# Substitutions in a nanobody designed against an LXG domain

The target is the LXG domain of a WXG superfamily protein from Bacillaceae.

Target sequence: MEKHIHVMKQSVELTDTMIEGLQHIQSLFSEGKMESTMFLFEDIVTAFSSVEGAIQPVMEELSQQDLDNHLQRVRNALEVTVTAYERKQYGKVQEIIQFTLLPQTTSLQQNLETAFQPYILS

Starting nanobody, numbered sequentially rather than by an antibody scheme: QVQLQESGGGLVQPGGSLRLSCIASGRTSGINNYGWFRQVPGKERTFVSGIDWDSGIQYYVNSVKGRFTISRDRAKNTVYLQMNSLKPEDTAVYYCAAVYGDTLEYYWGQGTQVTVSS

In silico complex, binder last:
Amino acid sequence: MEKHIHVMKQSVELTDTMIEGLQHIQSLFSEGKMESTMFLFEDIVTAFSSVEGAIQPVMEELSQQDLDNHLQRVRNALEVTVTAYERKQYGKVQEIIQFTLLPQTTSLQQNLETAFQPYILS
Amino acid sequence: QVQLQESGGGLVQPGGSLRLSCIASGRTSGINNYGWFRQVPGKERTFVSGIDWDSGIQYYVNSVKGRFTISRDRAKNTVYLQMNSLKPEDTAVYYCAAVYGDTLEYYWGQGTQVTVSS
């Protein structure tokens, strides 16, 4: 477990980046700059892929089924958001981000922190 | 599928308070989030507040932060919206919403009218 401490810290930091990025997209929507947000959203998808890849070995050692469920919820929300972007349904994008994706990403972060905190802080 | 029934709307003076309730029945398993949206005639329905059902984490649009509080009673399958310091701009039909996490299918109640007027 101690061999993965760097990965644990990195994954939590990446979820911070995801949350900040989603909040930045919401700010841009309020300014009417909807199309410029697609490139930022791609960065968020990339960050999530990094979280998934980074914690795969750690999840096996922790046997954390709840982490798998949280990852799947975020993945599903990201996929539906991409579809909404592709269809230029920016009202739907904003709705998914506010009502689903931000809550699920925040929940993922809290669960990672809870699972990893004993190892990171000791 | 889930059925949502709102109550608690009404007429109130500026600065007043109302508490909305939303009772969920039918298939509630698999719902990730409940929330409140509002709609003024002639405009699109807009997000007001949401709550993650499992964790209890709350989300608000900036215009209601500090005035509105979303909460839940898991035993009663009920979501509440406590609305304090109401302003005329809060006048709208308020809809309860639920979303299934795996499909992202949205379900809506029939709405309850909130009117803030002197």

All structures and binding effects described here are computed, not measured.

## Step 1: A97V

Predicted binding is essentially unchanged by A97V. In the binder's CDR3, valine rests against target Phe99 just as alanine does, and binder Val99 picks up target Thr100. The extra bulk seems tolerated without benefit, so the starting design remains the reference, the best design so far.

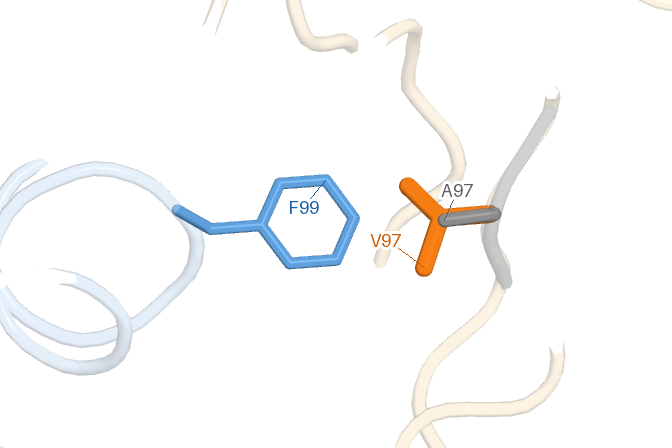
A97V beside target Phe99, with the old side chain gray, the new one orange and the target blue. In every panel, a dashed line is a polar contact in that particular model; the discussion ignores those that don't recur across predictions.

## Step 2: N33I + D102N

Together, N33I + D102N are predicted to improve binding. In CDR1, Asn33 contacts target Phe99 and hydrogen-bonds to its backbone; isoleucine trades that bond for packing across target Phe99, Thr100, Pro103 and Gln104. In CDR3, Asp102 only grazes target Asn76, whereas the neutral Asn102 bonds to it through the backbone. Binder Val99 and Tyr106 also gain target Thr100. Either substitution could be responsible, and both enter the reference.

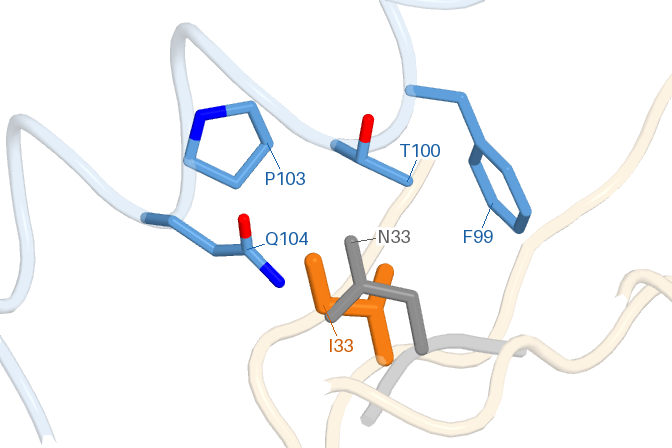
N33I with target Phe99, Thr100, Pro103 and Gln104.

## Step 3: D52N

D52N is computed to be unfavorable and is not kept. Asp52 in CDR2 brushes target Ser107, and the uncharged asparagine adds only a faint contact with target Pro103. Meanwhile, binder Ile57 loses target Gln110 and binder Tyr106 loses target Glu95, which may account for the decline.

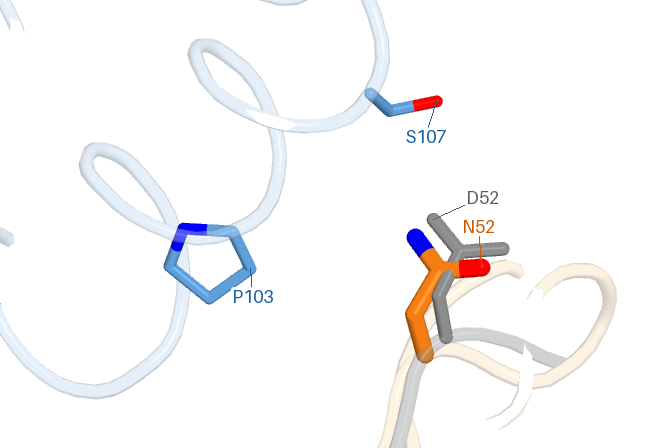
D52N with target Pro103 and Ser107.

## Step 4: N32A

With N32A, predicted binding is sharply reduced. Asn32 in CDR1 lies against target Arg73, while the alanine variant cannot be placed reliably on the target. A polar side chain long enough to reach this arginine may help anchor the loop. Asn32 stays.

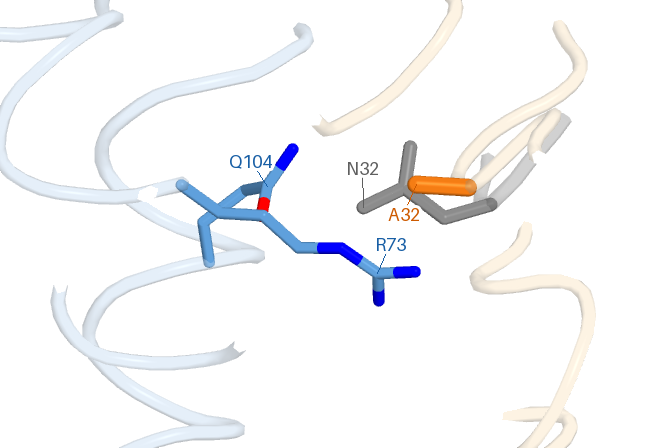
N32A with target Arg73 and Gln104.

## Step 5: D52E + N102G

The pair D52E + N102G is predicted to impair binding. It lengthens the binder's acidic residue near target Ser107 and removes the side chain of the CDR3 residue bonded to target Asn76. The resulting pose is too uncertain to assign contacts or separate the two effects, and neither substitution is retained.

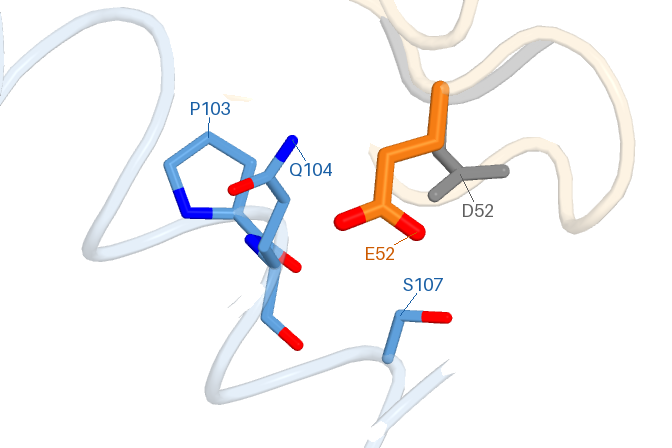
D52E with target Pro103, Gln104 and Ser107, the variant laid onto the reference pose.

## Step 6: A98M

Predicted binding is reduced by A98M, so alanine stays. Both side chains at this CDR3 position make only marginal contact with target Phe99, but the neighboring binder Val99 now loses target Thr100. The long, flexible methionine may disturb the loop while adding nothing to the interface.

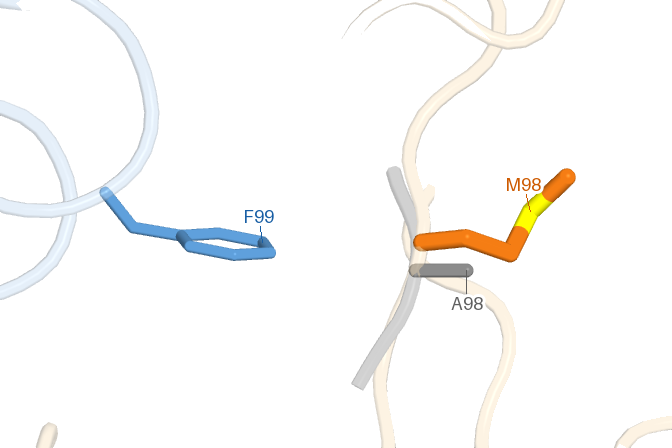
A98M beside target Phe99.

## Step 7: D52E

On its own, D52E is also computed to be unfavorable and is discarded. Aspartate's light contact with target Ser107 gives way to an uncertain pose. As the charge is the same, the added length is a plausible cause. This substitution could explain the decline in step 5, leaving the effect of N102G unknown.

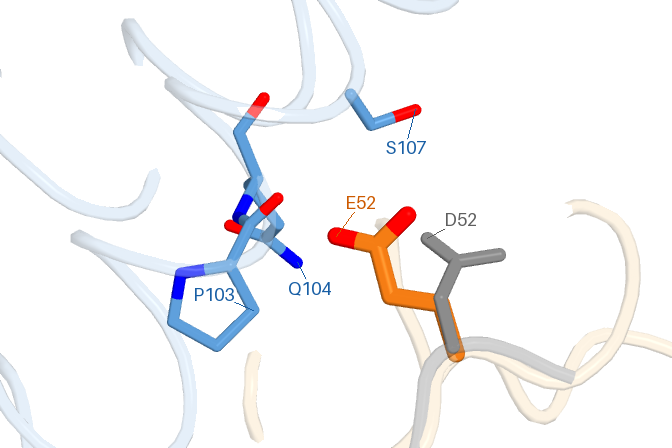
D52E alone, laid onto the reference pose, with target Pro103, Gln104 and Ser107.

## Step 8: N102Y + Y106R

N102Y + Y106R is predicted to impair binding severely. In the reference, binder Asn102 bonds to target Asn76, and binder Tyr106 lies against target Glu95, Phe99 and Thr100. The variant has no dependable pose. Arginine might pair with the glutamate but would replace aromatic packing poorly, and tyrosine may crowd binder position 102. Either could be at fault, and both are dropped.

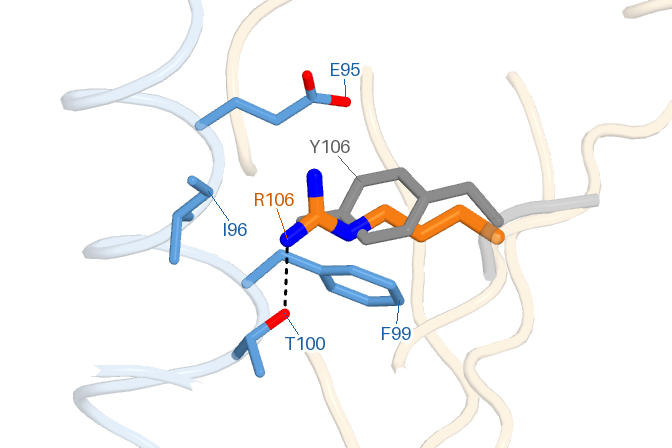
Y106R with target Glu95, Ile96, Phe99 and Thr100.

## Step 9: G101A + N102T

Predicted binding is reduced with G101A + N102T, and the reference stands. Binder Gly101 skims target Arg73 and Gln104, but alanine finds no consistent partner. Binder Thr102 gives up the bond to target Asn76 and merely grazes target Val80.

The pose shifts, creating a salt bridge from binder Asp52 to target Arg73, a backbone bond from binder Thr103 to target Lys92, and contact between binder Phe47 and target Pro103. These apparently fail to offset binder Ile33 leaving target Phe99, Thr100 and Pro103.

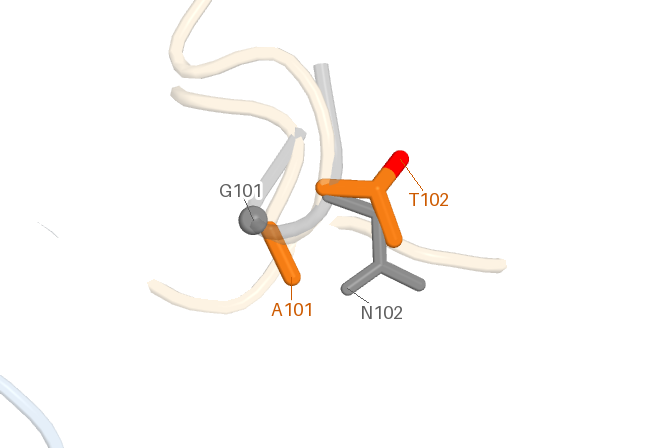
G101A + N102T, with the reference laid onto the variant's pose and no target residue close enough to draw.

## Step 10: Y59W

Y59W leaves predicted binding about the same. Like tyrosine, tryptophan at this CDR2 position covers target Pro103, and it adds a hydrogen bond to the backbone of target Gln98. Binder Ile33 loses its own contact with Pro103, however, so gain and loss may cancel. Tyrosine remains.

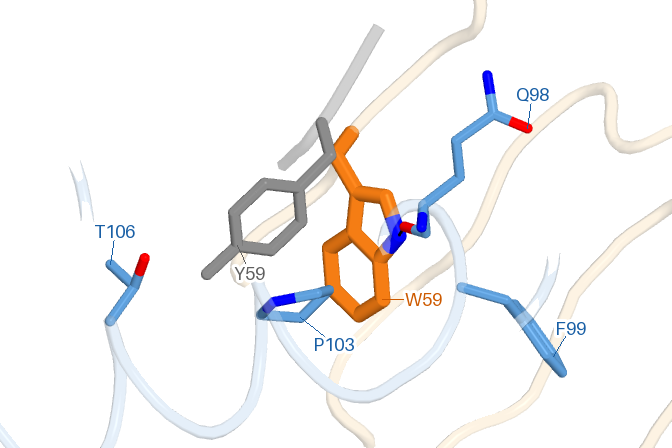
Y59W with target Gln98, Phe99, Pro103 and Thr106.

## Step 11: I33V

I33V is computed to be strongly unfavorable. Binder Ile33 spans target Phe99, Thr100, Pro103 and Gln104, yet removing a single methyl group leaves no reliable pose. Valine may be too short to fill this site, and it cannot make the side-chain hydrogen bond available to the original asparagine. Isoleucine is kept.

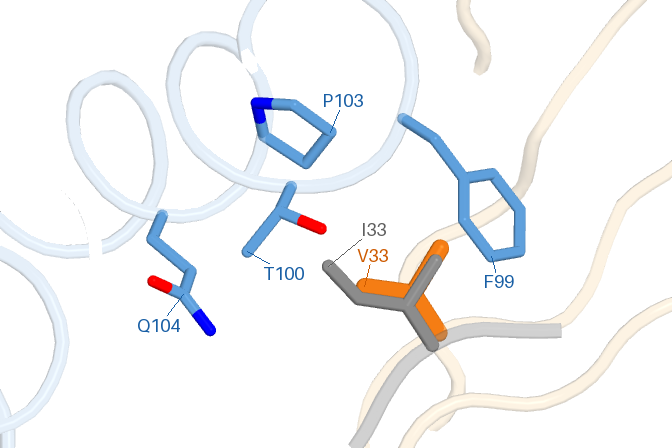
I33V with target Phe99, Thr100, Pro103 and Gln104.

## Step 12: A98I

Predicted binding is improved by A98I, which joins the reference. Isoleucine has as little contact with target Phe99 as alanine, so the effect looks indirect. Binder Asn32 now hydrogen-bonds to target Gln104, which binder Ile33 releases. Binder Tyr106 exchanges packing against target Thr100 for a hydrogen bond, and binder Trp108 meets target Glu95. A β-branched residue may brace the base of CDR3 in a way that alanine and methionine do not.

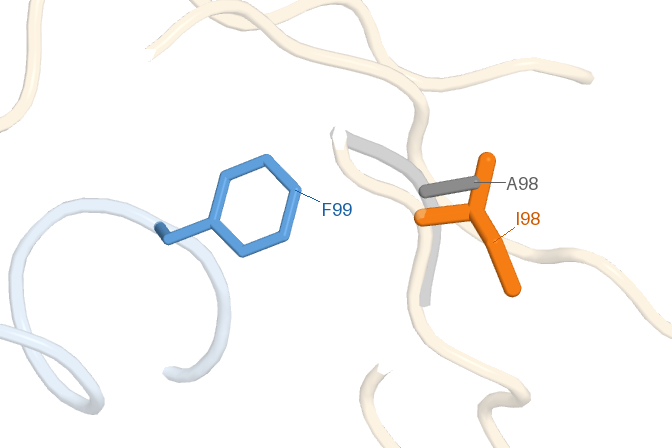
A98I beside target Phe99.

## Step 13: Y59F

Y59F is predicted to improve binding and is carried forward. Binder Tyr59 contacts only target Pro103, whereas phenylalanine also reaches target Leu102 and Thr106. Without the hydroxyl, the ring probably settles more fully onto this largely nonpolar patch than either tyrosine or the bulkier tryptophan.

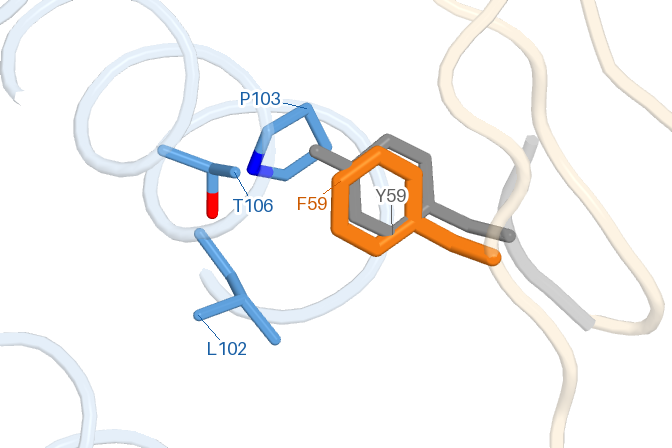
Y59F with target Leu102, Pro103 and Thr106.

## Step 14: I98A

The reversion I98A is computed to be unfavorable, so isoleucine stays. Contact with target Phe99 remains marginal. Binder Asn32 returns to target Arg73 and loses its bond to target Gln104, which binder Ile33 regains. Target Glu95 loses both a salt bridge with binder Arg45 and contact with binder Trp108. This supports an indirect role for binder Ile98.

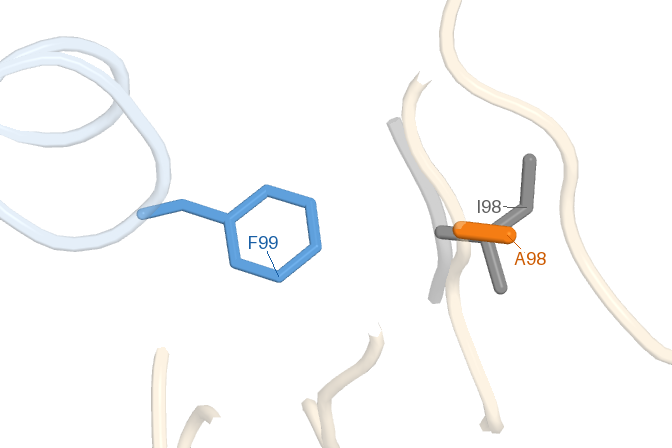
I98A beside target Phe99.

## Step 15: L104W

Predicted binding is greatly reduced by L104W. Leu104 in CDR3 fits against target Asn76, Ala77 and Val80, but the tryptophan variant has no trustworthy pose. The rigid indole is probably too large for this helical surface, and leucine is retained.

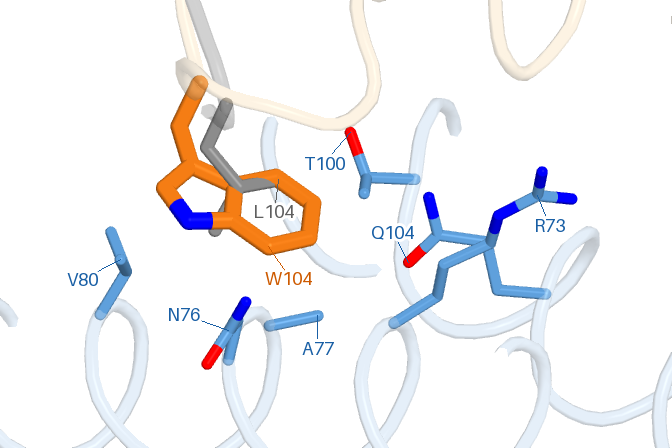
L104W with target Arg73, Asn76, Ala77, Val80, Thr100 and Gln104.

## Step 16: N32Q + D52N + I57T + L104V

The combination N32Q + D52N + I57T + L104V is computed to be favorable and becomes the reference. Binder Gln32 lies along target Arg73 and hydrogen-bonds to it, replacing the bond from Asn32 to target Gln104. Binder Asn52 contacts target Pro103 and donates a hydrogen bond to its backbone, which a charged aspartate cannot do. Binder Thr57 swaps isoleucine's packing against target Thr106 and Gln110 for a hydrogen bond to Gln110. The smaller binder Val104 keeps target Asn76 and Val80 but releases Ala77.

Elsewhere, binder Ser55 bonds to target Gln110, binder Asn102 bonds to target Asn69, and binder Ile33 regains target Gln104. Binder Ile33 and Tyr106 lose target Thr100, and the salt bridge from binder Arg45 disappears. No single substitution can be credited. Since D52N alone reduces predicted binding in step 3, it either depends on its new context or is outweighed by the others.

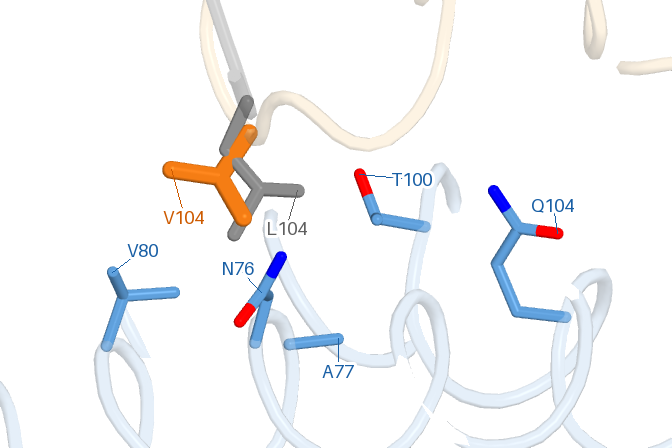
L104V with target Asn76, Ala77, Val80, Thr100 and Gln104.

## Step 17: F59H

F59H is predicted to impair binding markedly and is not adopted. The smaller, polar histidine keeps target Pro103 but loses target Leu102 and Thr106. Binder Ile33 loses Pro103, and binder Ser55 and Thr57 lose their bonds to target Gln110, although binder Ile33 and Val99 regain target Thr100. A larger, more hydrophobic ring appears to help seat CDR2.

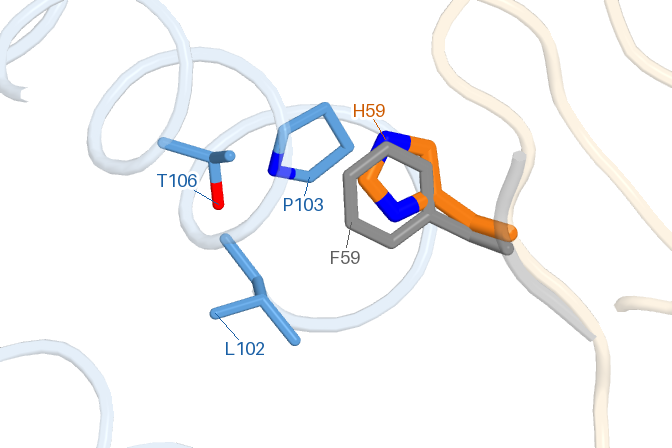
F59H with target Leu102, Pro103 and Thr106.

## The final design

The best design is the reference from step 16, carrying N32Q + N33I + D52N + I57T + Y59F + A98I + D102N + L104V. Its interface is modelled with confidence, and its predicted binding is greatly improved over the start.

Final sequence: QVQLQESGGGLVQPGGSLRLSCIASGRTSGIQIYGWFRQVPGKERTFVSGINWDSGTQFYVNSVKGRFTISRDRAKNTVYLQMNSLKPEDTAVYYCAIVYGNTVEYYWGQGTQVTVSS

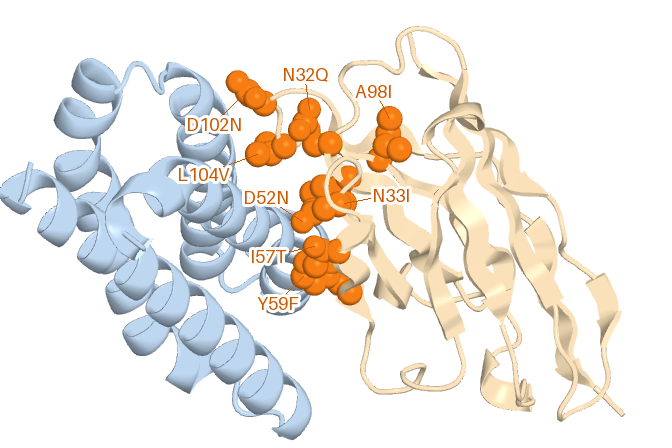
The final complex, with the target pale blue, the binder pale orange and the side chains that differ from the start as orange spheres.

## What the target wants from a binder

The predictions favor a hydrophobic center around target Phe99 and Pro103. Binder Ile33 spans both, while framework Phe37 and Phe47 join CDR3 Ala97, Val99 and Tyr106 around Phe99. Phenylalanine is the best residue tried at binder position 59, covering target Leu102, Pro103 and Thr106. Isoleucine is preferred at binder position 98, apparently as loop support, and a modest aliphatic side chain at 104 suits target Val80.

Around this center, the favored design places neutral polar groups. Binder Gln32 meets target Arg73, binder Asn52 meets the backbone of target Pro103, and binder Ser55 and Thr57 meet target Gln110. Binder Asn102 engages target Asn69, Gln72, Arg73 and Asn76. The substitutions among these arrive in combinations, so their individual value is uncertain.

The predictions argue most strongly against alanine at binder position 32, valine at 33, histidine at 59, tryptophan at 104 and the pair N102Y + Y106R. Glutamate at 52, methionine at 98 and G101A + N102T are also disfavored, though less severely.